# Tuning a minibinder against a helix-turn-helix protein

The target was a helix-turn-helix type 11 domain-containing protein from Bacteroidaceae, or possibly one domain of it. All structures here were predicted, and every effect on binding was estimated from those models rather than measured.

Target sequence: MTTLSVISYIERINRVYRLIRMERTGSLDELASLLRVSRRTINNYLEELRLMGAEIRFSRRRNTYYFGNNFVLHATVEARIDADVLDKPHEKEDDIYNYNKH

Starting 91-residue minibinder: DEEDSYLLVNVAGKTYRIYVKDLDKELDDELKKISGGRKLSFNELKEALGIVVVEYLIENLIKDEKEAEKLKEYVEKNGPDGMKFTLVKAQ

A model of the two together, with the target as the first chain:
Amino acid sequence: MTTLSVISYIERINRVYRLIRMERTGSLDELASLLRVSRRTINNYLEELRLMGAEIRFSRRRNTYYFGNNFVLHATVEARIDADVLDKPHEKEDDIYNYNKH
Amino acid sequence: DEEDSYLLVNVAGKTYRIYVKDLDKELDDELKKISGGRKLSFNELKEALGIVVVEYLIENLIKDEKEAEKLKEYVEKNGPDGMKFTLVKAQ
């Protein structure tokens, strides 16, 4: 298992958590489409959250998953895709990351 | 290339870059050590990642022994869960 795959998995679980907390997931199919994964993959993410103690319910009226208990997941990884980030690394207070000057 | 993806890790107001491919061997070793062949939970994956990142920082990037010792003490007291990483994916 690669480091990138582990980090990506953690980030996707965190994203599902945030969508459920905001009550902006849509249906199973809509959430799968939003994240560009299969319904099976979404169900695996929901099960992972349930194993951590989440009670996850679906509201037909609001067309969203939501938490039925006071469940909190602390974010560890934030994912970003940005060429500007690649050009601006910073290592110390007074140091500047070596920019790719290209 | 996905191989050039990296983590930004903030420690004591400093931000370090760690290429994710440079962690692969140690992370795989840590996961095997924890797993013993079984499926790992989300929390176990987070912990393994945190441990490997901390060890990498201490061994390779943190040059001040006092700063390295502070990080070791922080992790011993709090575990790696308090650490926050930013994944920057290569295009």

The starting binder laid its third strand alongside the target, making backbone hydrogen bonds from Phe85, Leu87 and Lys89 to target Thr76, Glu78 and Arg80. Its first helix met the target's N-terminus around Thr3. Its second helix presented Phe42, Leu45 and Leu49 to a largely hydrophobic face that included target Val6, Ile7 and Ile10. Each mutant was built on the best design so far, called the parent sequence.

1. The first mutant was p.Glu2Tyr/p.Asp24Tyr/p.Leu27His/p.Val88Tyr. Binder Asp24 had hydrogen-bonded to target Thr3, while Glu2, Leu27 and Val88 touched target Leu4, Val6 and Val85, respectively. Predicted affinity fell. The binder shifted, Tyr24 found no steady partner and His27 only grazed the target, suggesting that a looser hold on the target's N-terminus contributed.

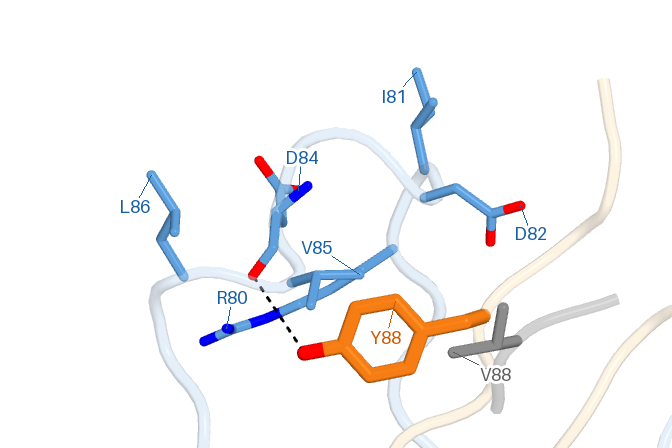
Binder p.Val88Tyr, with the old side chain gray, the new one orange and target residues, including Arg80 and Val85, blue. The close-ups each come from a single predicted structure, whose polar contacts are dashed; the description keeps to bonds found in a majority of the models.

2. In p.Tyr6Gln/p.Lys14His/p.Val20Trp/p.Leu49Asn, binder Tyr6, Val20 and Leu49 had rested on target Leu86, Thr3 and Ile7, respectively. Predicted binding was greatly reduced. No reliable bound arrangement emerged, perhaps because tryptophan crowded the interface or asparagine was too polar to cover an isoleucine.

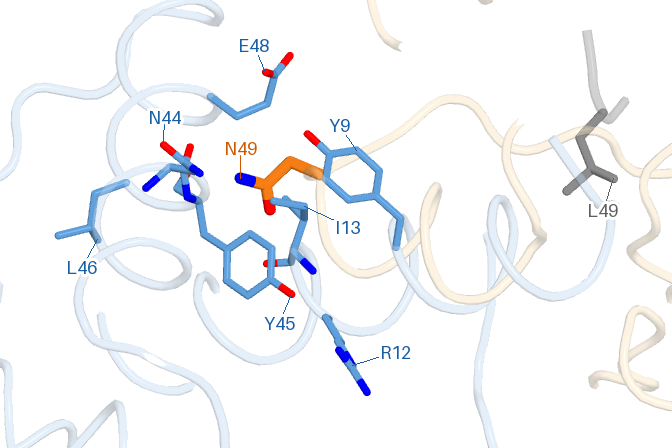
Binder p.Leu49Asn overlaid on the parent pose, with target Tyr9, Ile13 and Glu48.

3. Next came p.Leu31Val/p.Phe42Leu/p.Lys84Glu/p.Leu87Ala. Binder Phe42 had nestled among target Ile10, Ile13, Met52 and Leu73, and binder Leu87 against target Leu4, Ile7 and Ala79. Predicted binding was essentially unchanged, so the parent sequence stayed. Leu42 kept much of the ring's packing, whereas Ala87 retained only backbone bonding to target Arg80. The pose shifted, and new contacts, such as binder Phe85 on target Ile7, may have compensated.

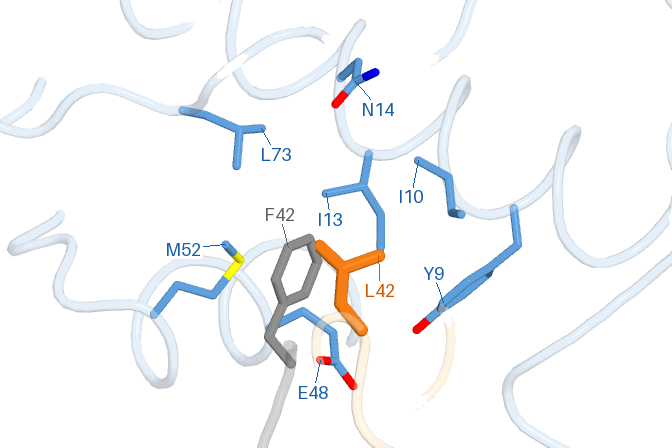
Binder p.Phe42Leu among target Tyr9, Ile10, Ile13, Met52 and Leu73.

4. The substitutions p.Glu2Lys/p.Tyr16Phe/p.Leu27Ile/p.Ser41Pro involved Glu2, which had touched target Leu4, and Leu27, which lay on target Thr3 and Val6. They were predicted to impair binding. Lys2 lost its contact, and in the shifted pose neither Ile27 nor binder Leu45 packed against target Val6. Uncovering that hydrophobic side chain was a plausible cost.

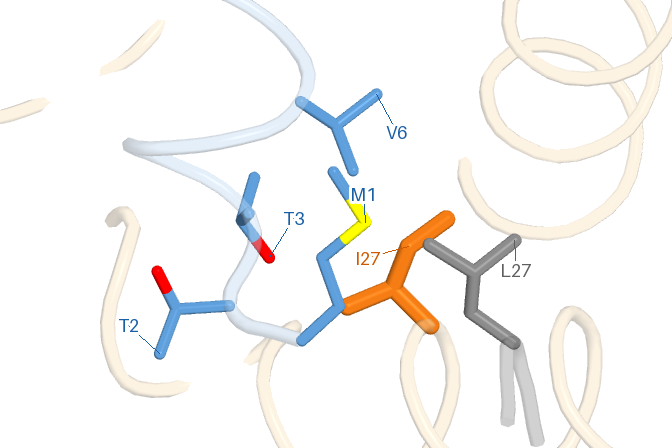
Binder p.Leu27Ile beside target Met1, Thr2, Thr3 and Val6.

5. With p.Lys14Pro/p.Arg17Leu/p.Leu49Asp/p.Leu87Tyr, two leucines that had contacted target Ile7 changed together. Predicted affinity fell sharply, and the complex could not be modelled confidently. A charge on that hydrophobic patch, a bulky tyrosine or a proline within a binder strand could each have been responsible.

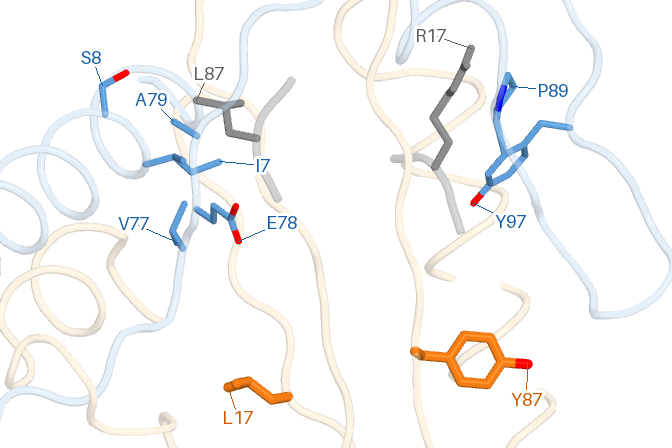
Binder p.Leu87Tyr/p.Arg17Leu overlaid on the parent pose, with target Ile7, Ala79 and Tyr97.

6. The set p.Lys84Gln/p.Phe85Tyr/p.Leu87Ile/p.Val88Leu lay in the binder's third strand, where Phe85 and Leu87 had paired with the target backbone. It was predicted to diminish binding. Tyr85 and Ile87 both touched target Val77, but the binder moved and their backbone hydrogen bonds disappeared. Even conservative substitutions could apparently upset the strand pairing.

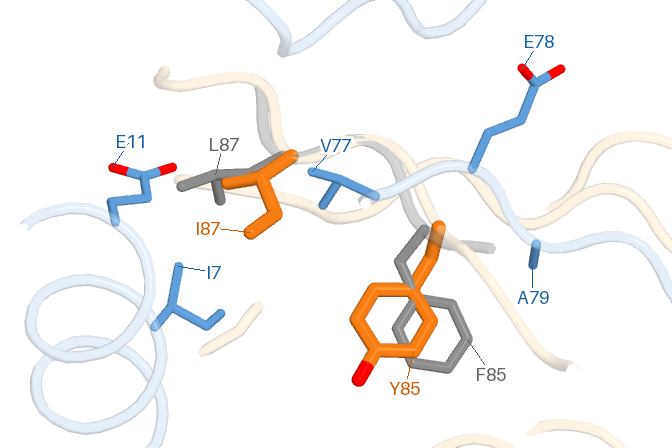
Binder p.Leu87Ile/p.Phe85Tyr near target Ile7, Val77 and Glu78, with the parent overlaid on the new pose.

7. Of the residues replaced in p.Tyr19Arg/p.Val20Leu/p.Asp22Asn, only Val20 had a steady partner, target Thr3. Predicted affinity rose, and this became the parent sequence. The longer Leu20 also reached target Leu4, Arg19 hydrogen-bonded to target Lys92 and Asp94, and Asn22 bonded to Asp94 too. Binder Thr15 and Arg17 now paired with the backbone of target Tyr97 and Asp95. A less negative binder surface may have helped recruit this acidic tail as another strand.

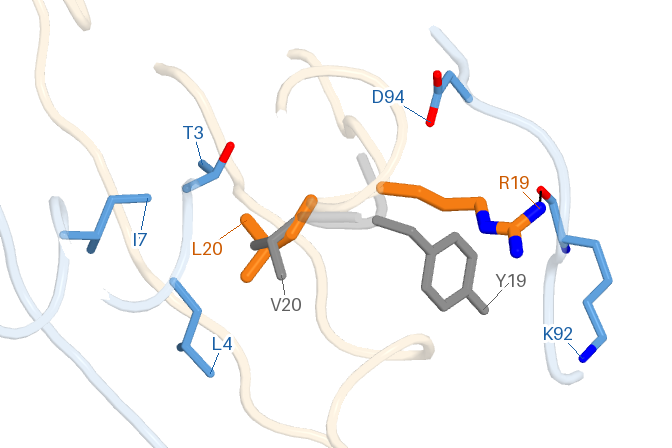
Binder p.Val20Leu/p.Tyr19Arg with target Thr3, Leu4, Lys92 and Asp94.

8. Before p.Tyr16Glu/p.Leu20His/p.Ser41Met, binder Tyr16 had leaned on target Ile96, and Leu20 on target Thr3 and Leu4. The mutant was predicted to impair binding severely and gave no dependable pose. Polar replacements at two packing positions were a likely cause, and glutamate may also have repelled the target's acidic tail.

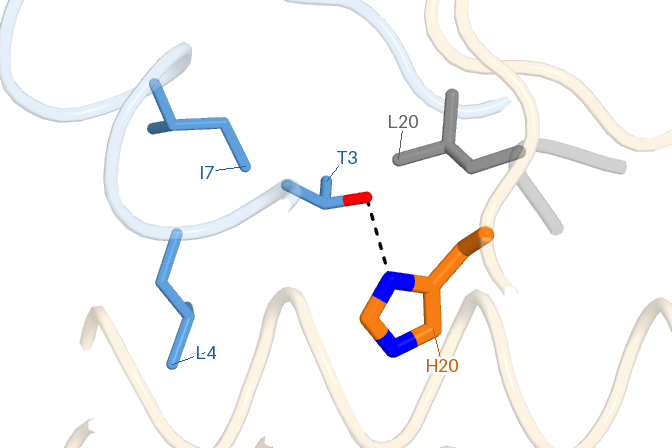
Binder p.Leu20His beside target Thr3, Leu4 and Ile7.

9. In p.Leu8Val/p.Ile18Val/p.Met83Phe, Ile18 had packed against target Asp94, while the other two only brushed the target. Predicted binding was reduced. Val18 made no steady contact, and binder Thr15 and Tyr16 let go of target Tyr97 and Ile96. The smaller side chains may have offered the tail less support.

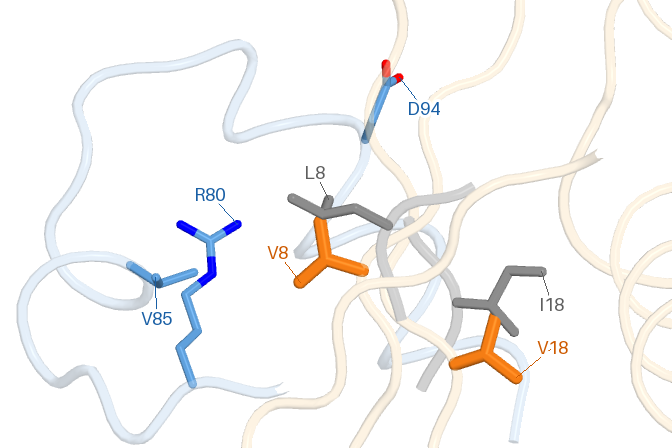
Binder p.Leu8Val/p.Ile18Val with target Arg80, Val85 and Asp94.

10. The mutant p.Leu31Ile/p.Leu49Arg/p.Tyr56Lys replaced residues that had contacted target Met1, Ile7 and Asp94, respectively, the last through a hydrogen bond. Predicted affinity fell steeply, leaving the binder's placement uncertain. Arginine probably suited the hydrophobic patch poorly, although losing the tyrosine could also have mattered.

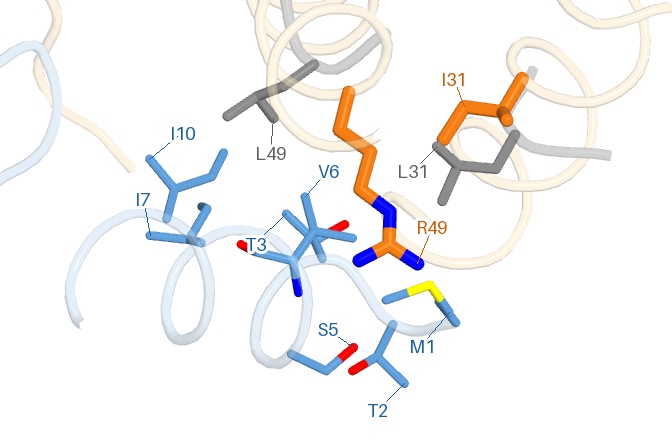
Binder p.Leu49Arg/p.Leu31Ile overlaid on the parent pose, with target Met1, Val6 and Ile7.

11. Then came p.Leu8Val/p.Arg17Met/p.Leu49Arg. Binder Arg17 had formed backbone bonds and a salt bridge with target Asp95, and Leu49 had covered target Ile7. These substitutions were predicted to diminish binding greatly, with no trustworthy complex. Methionine cannot form a salt bridge, but suspicion also fell on position 49, where every polar replacement had accompanied a large loss.

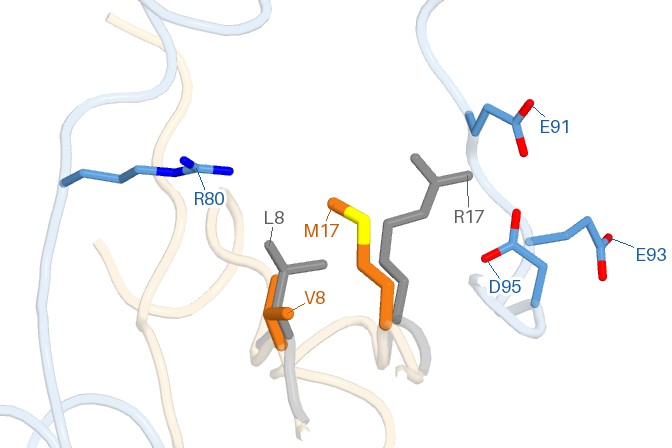
Binder p.Arg17Met/p.Leu8Val overlaid on the parent pose, with target Arg80, Glu93 and Asp95.

12. In p.Lys14Tyr/p.Phe42Tyr/p.Asp81Asn, Phe42 had sat among target Ile10, Ile13, Met52 and Leu73, while the others made little or no contact. The combination was predicted to boost binding and became the parent sequence. Tyr42 kept that packing and added a hydrogen bond to target Asn14, suggesting a hydrophobic site with a polar rim. Binder Tyr14 and Asn81 settled against target Tyr99 and His74, so the credit could not be assigned to one substitution.

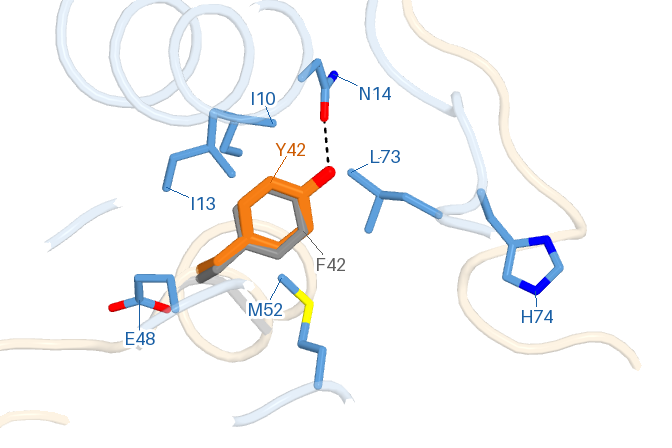
Binder p.Phe42Tyr among target Ile10, Ile13, Asn14, Met52 and Leu73.

13. The set p.Leu23Val/p.Leu45Ala/p.Lys46Asn/p.Lys89Phe included Leu23, which had touched target Thr3, and Leu45, which spanned target Val6, Tyr9 and Ile10. Predicted affinity fell. Asn46 gained a hydrogen bond to target Thr76 and Phe89 met target Ile81, but Ala45 no longer reached Val6. That gap, along with lost contacts to target Thr2 and Tyr99, may have outweighed the additions.

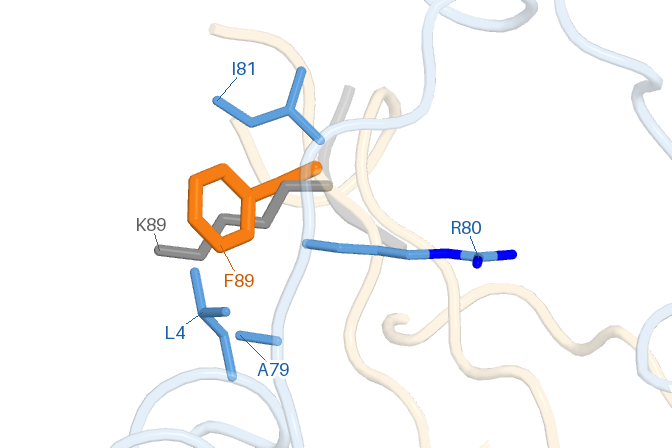
Binder p.Lys89Phe near target Leu4, Ala79, Arg80 and Ile81.

14. With p.Tyr14Phe/p.Tyr42Lys/p.Leu45Val, the changes fell on the partner of target Tyr99, the ring bonded to target Asn14 and the leucine over target Val6. Predicted binding was drastically reduced, and no convincing pose remained. Placing a charged lysine in the ring's hydrophobic site seemed the likeliest cause.

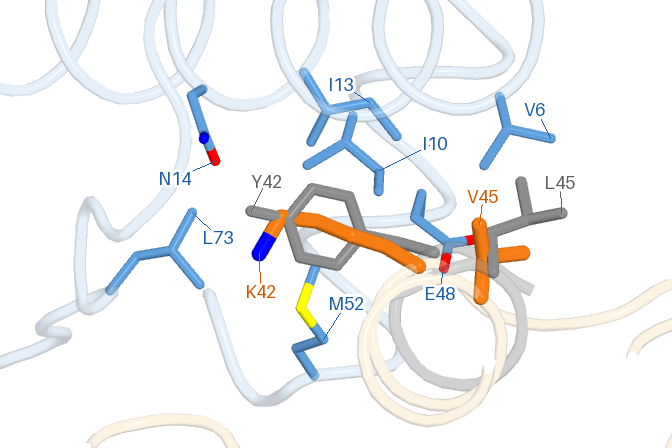
Binder p.Tyr42Lys/p.Leu45Val with target Val6, Ile10, Asn14 and Met52.

15. Ahead of p.Tyr14Phe/p.Asn43Asp/p.Leu45Asn/p.Lys46Phe, binder Tyr14 had rested on target Tyr99 and Leu45 on target Val6, Tyr9 and Ile10, with the others only marginally involved. The mutant was predicted to impair binding. Phe14 lost its partner, while Phe46 packed against target Ile10. Asn45 kept leucine's neighbours, but its amide was presumably a poorer match for them.

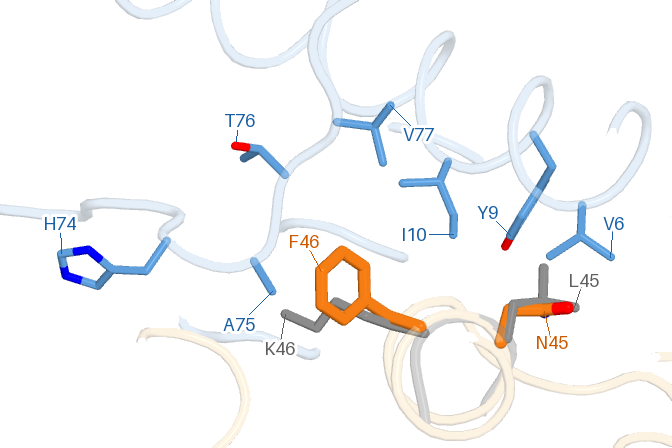
Binder p.Leu45Asn/p.Lys46Phe beside target Val6, Tyr9, Ile10 and His74.

16. In p.Lys21Pro/p.Asp24Gln/p.Lys63Arg/p.Thr86Ile, Asp24 had hydrogen-bonded to target Thr3 and Thr86 to target Glu78, while neither lysine had a steady partner. Predicted binding was improved, and the mutant became the parent sequence. Gln24 kept the bonds to Thr3 and added one to the backbone of target Met1, probably thanks to its longer reach. Ile86 gave up its hydrogen bond but lay against target Glu78 and Arg80. Pro21 and Arg63 made no steady contact, so any contribution from them was likely indirect.

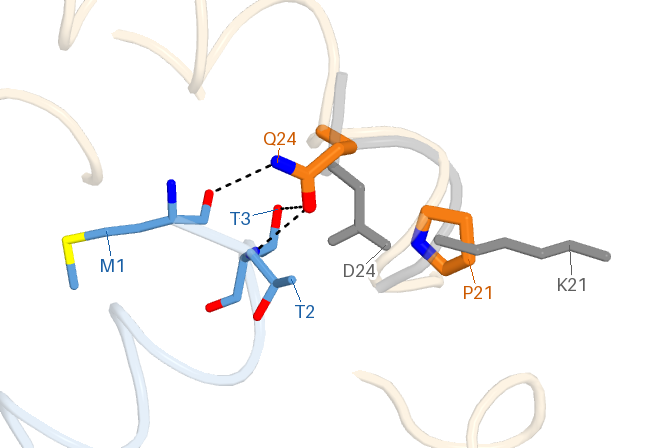
Binder p.Asp24Gln/p.Lys21Pro with target Met1, Thr2 and Thr3.

17. The substitutions p.Leu27Gln/p.Lys84Leu/p.Ile86Val altered Leu27, which had covered target Thr3 and Val6, and Ile86, which lay on target Glu78 and Arg80. Predicted affinity fell a long way, and the pose became unreliable. Polar glutamine may have disrupted the helix packing, though the two strand changes could not be excluded.

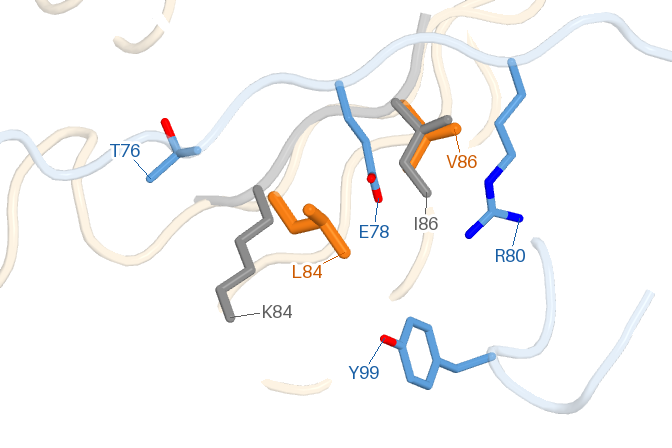
Binder p.Ile86Val/p.Lys84Leu overlaid on the parent pose, with target Thr76, Glu78 and Arg80.

18. None of the residues replaced in p.Asn10Glu/p.Asp29Glu/p.Ile58Leu had steadily touched the target. Predicted binding was about the same, and the parent sequence was kept. The new side chains also stayed out of contact. Small additions elsewhere, including a salt bridge from binder Lys84 to target Glu78, brought no evident benefit.

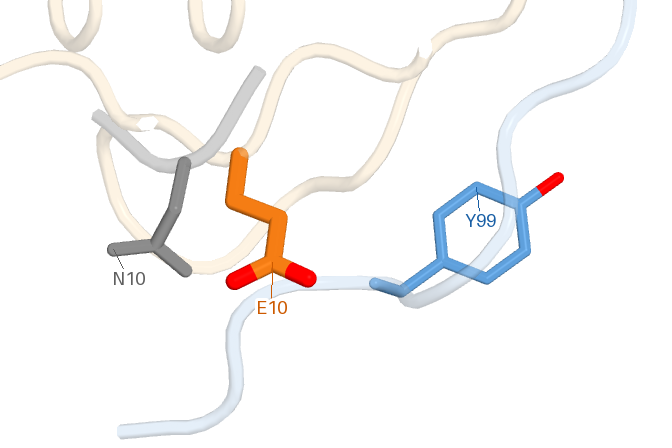
Binder p.Asn10Glu with target Tyr99.

The best design overall was mutant 16, which also carried the substitutions of mutants 7 and 12. Its predicted binding was greatly improved over the start, and its interface was modelled with confidence.

Final sequence: DEEDSYLLVNVAGYTYRIRLPNLQKELDDELKKISGGRKLSYNELKEALGIVVVEYLIENLIRDEKEAEKLKEYVEKNGPNGMKFILVKAQ

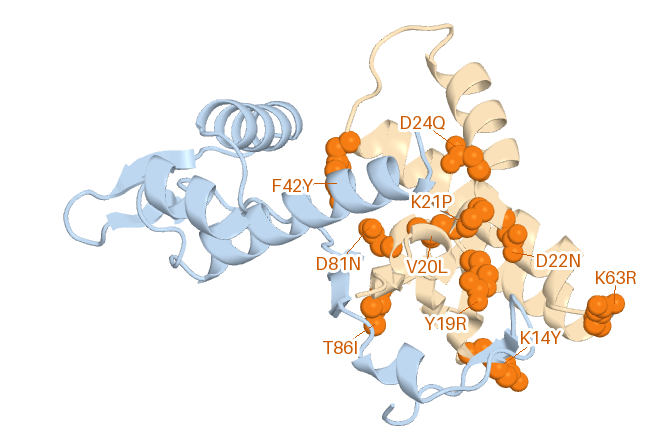
The final complex, with the target pale blue, the binder pale orange and side chains that differ from the start as orange spheres.

The predictions favored a binder that covered the target's N-terminal helix with hydrophobic side chains, although substitutions always came in groups and each position's preference remains an inference. Leucine suited binder positions 20, 27, 45 and 49. Tyrosine at 42 combined hydrophobic packing with a hydrogen bond to target Asn14, and glutamine at 24 supplied polar partners for target Met1 and Thr3.

They also favored two stretches of strand pairing. Binder Phe85, Leu87 and Lys89 ran along target Thr76 to Asp82, with Ile86 packing alongside. Binder Thr15 and Arg17 paired with the target's acidic tail, supported by the ring of Tyr16 and by hydrogen bonds from Arg19, Asn22 and Tyr56 to target Asp94. The models argued against polar or charged residues at the four leucine positions, especially 49, as well as lysine at 42, tryptophan at 20, glutamate at 16 and even mild changes that loosened either strand pairing.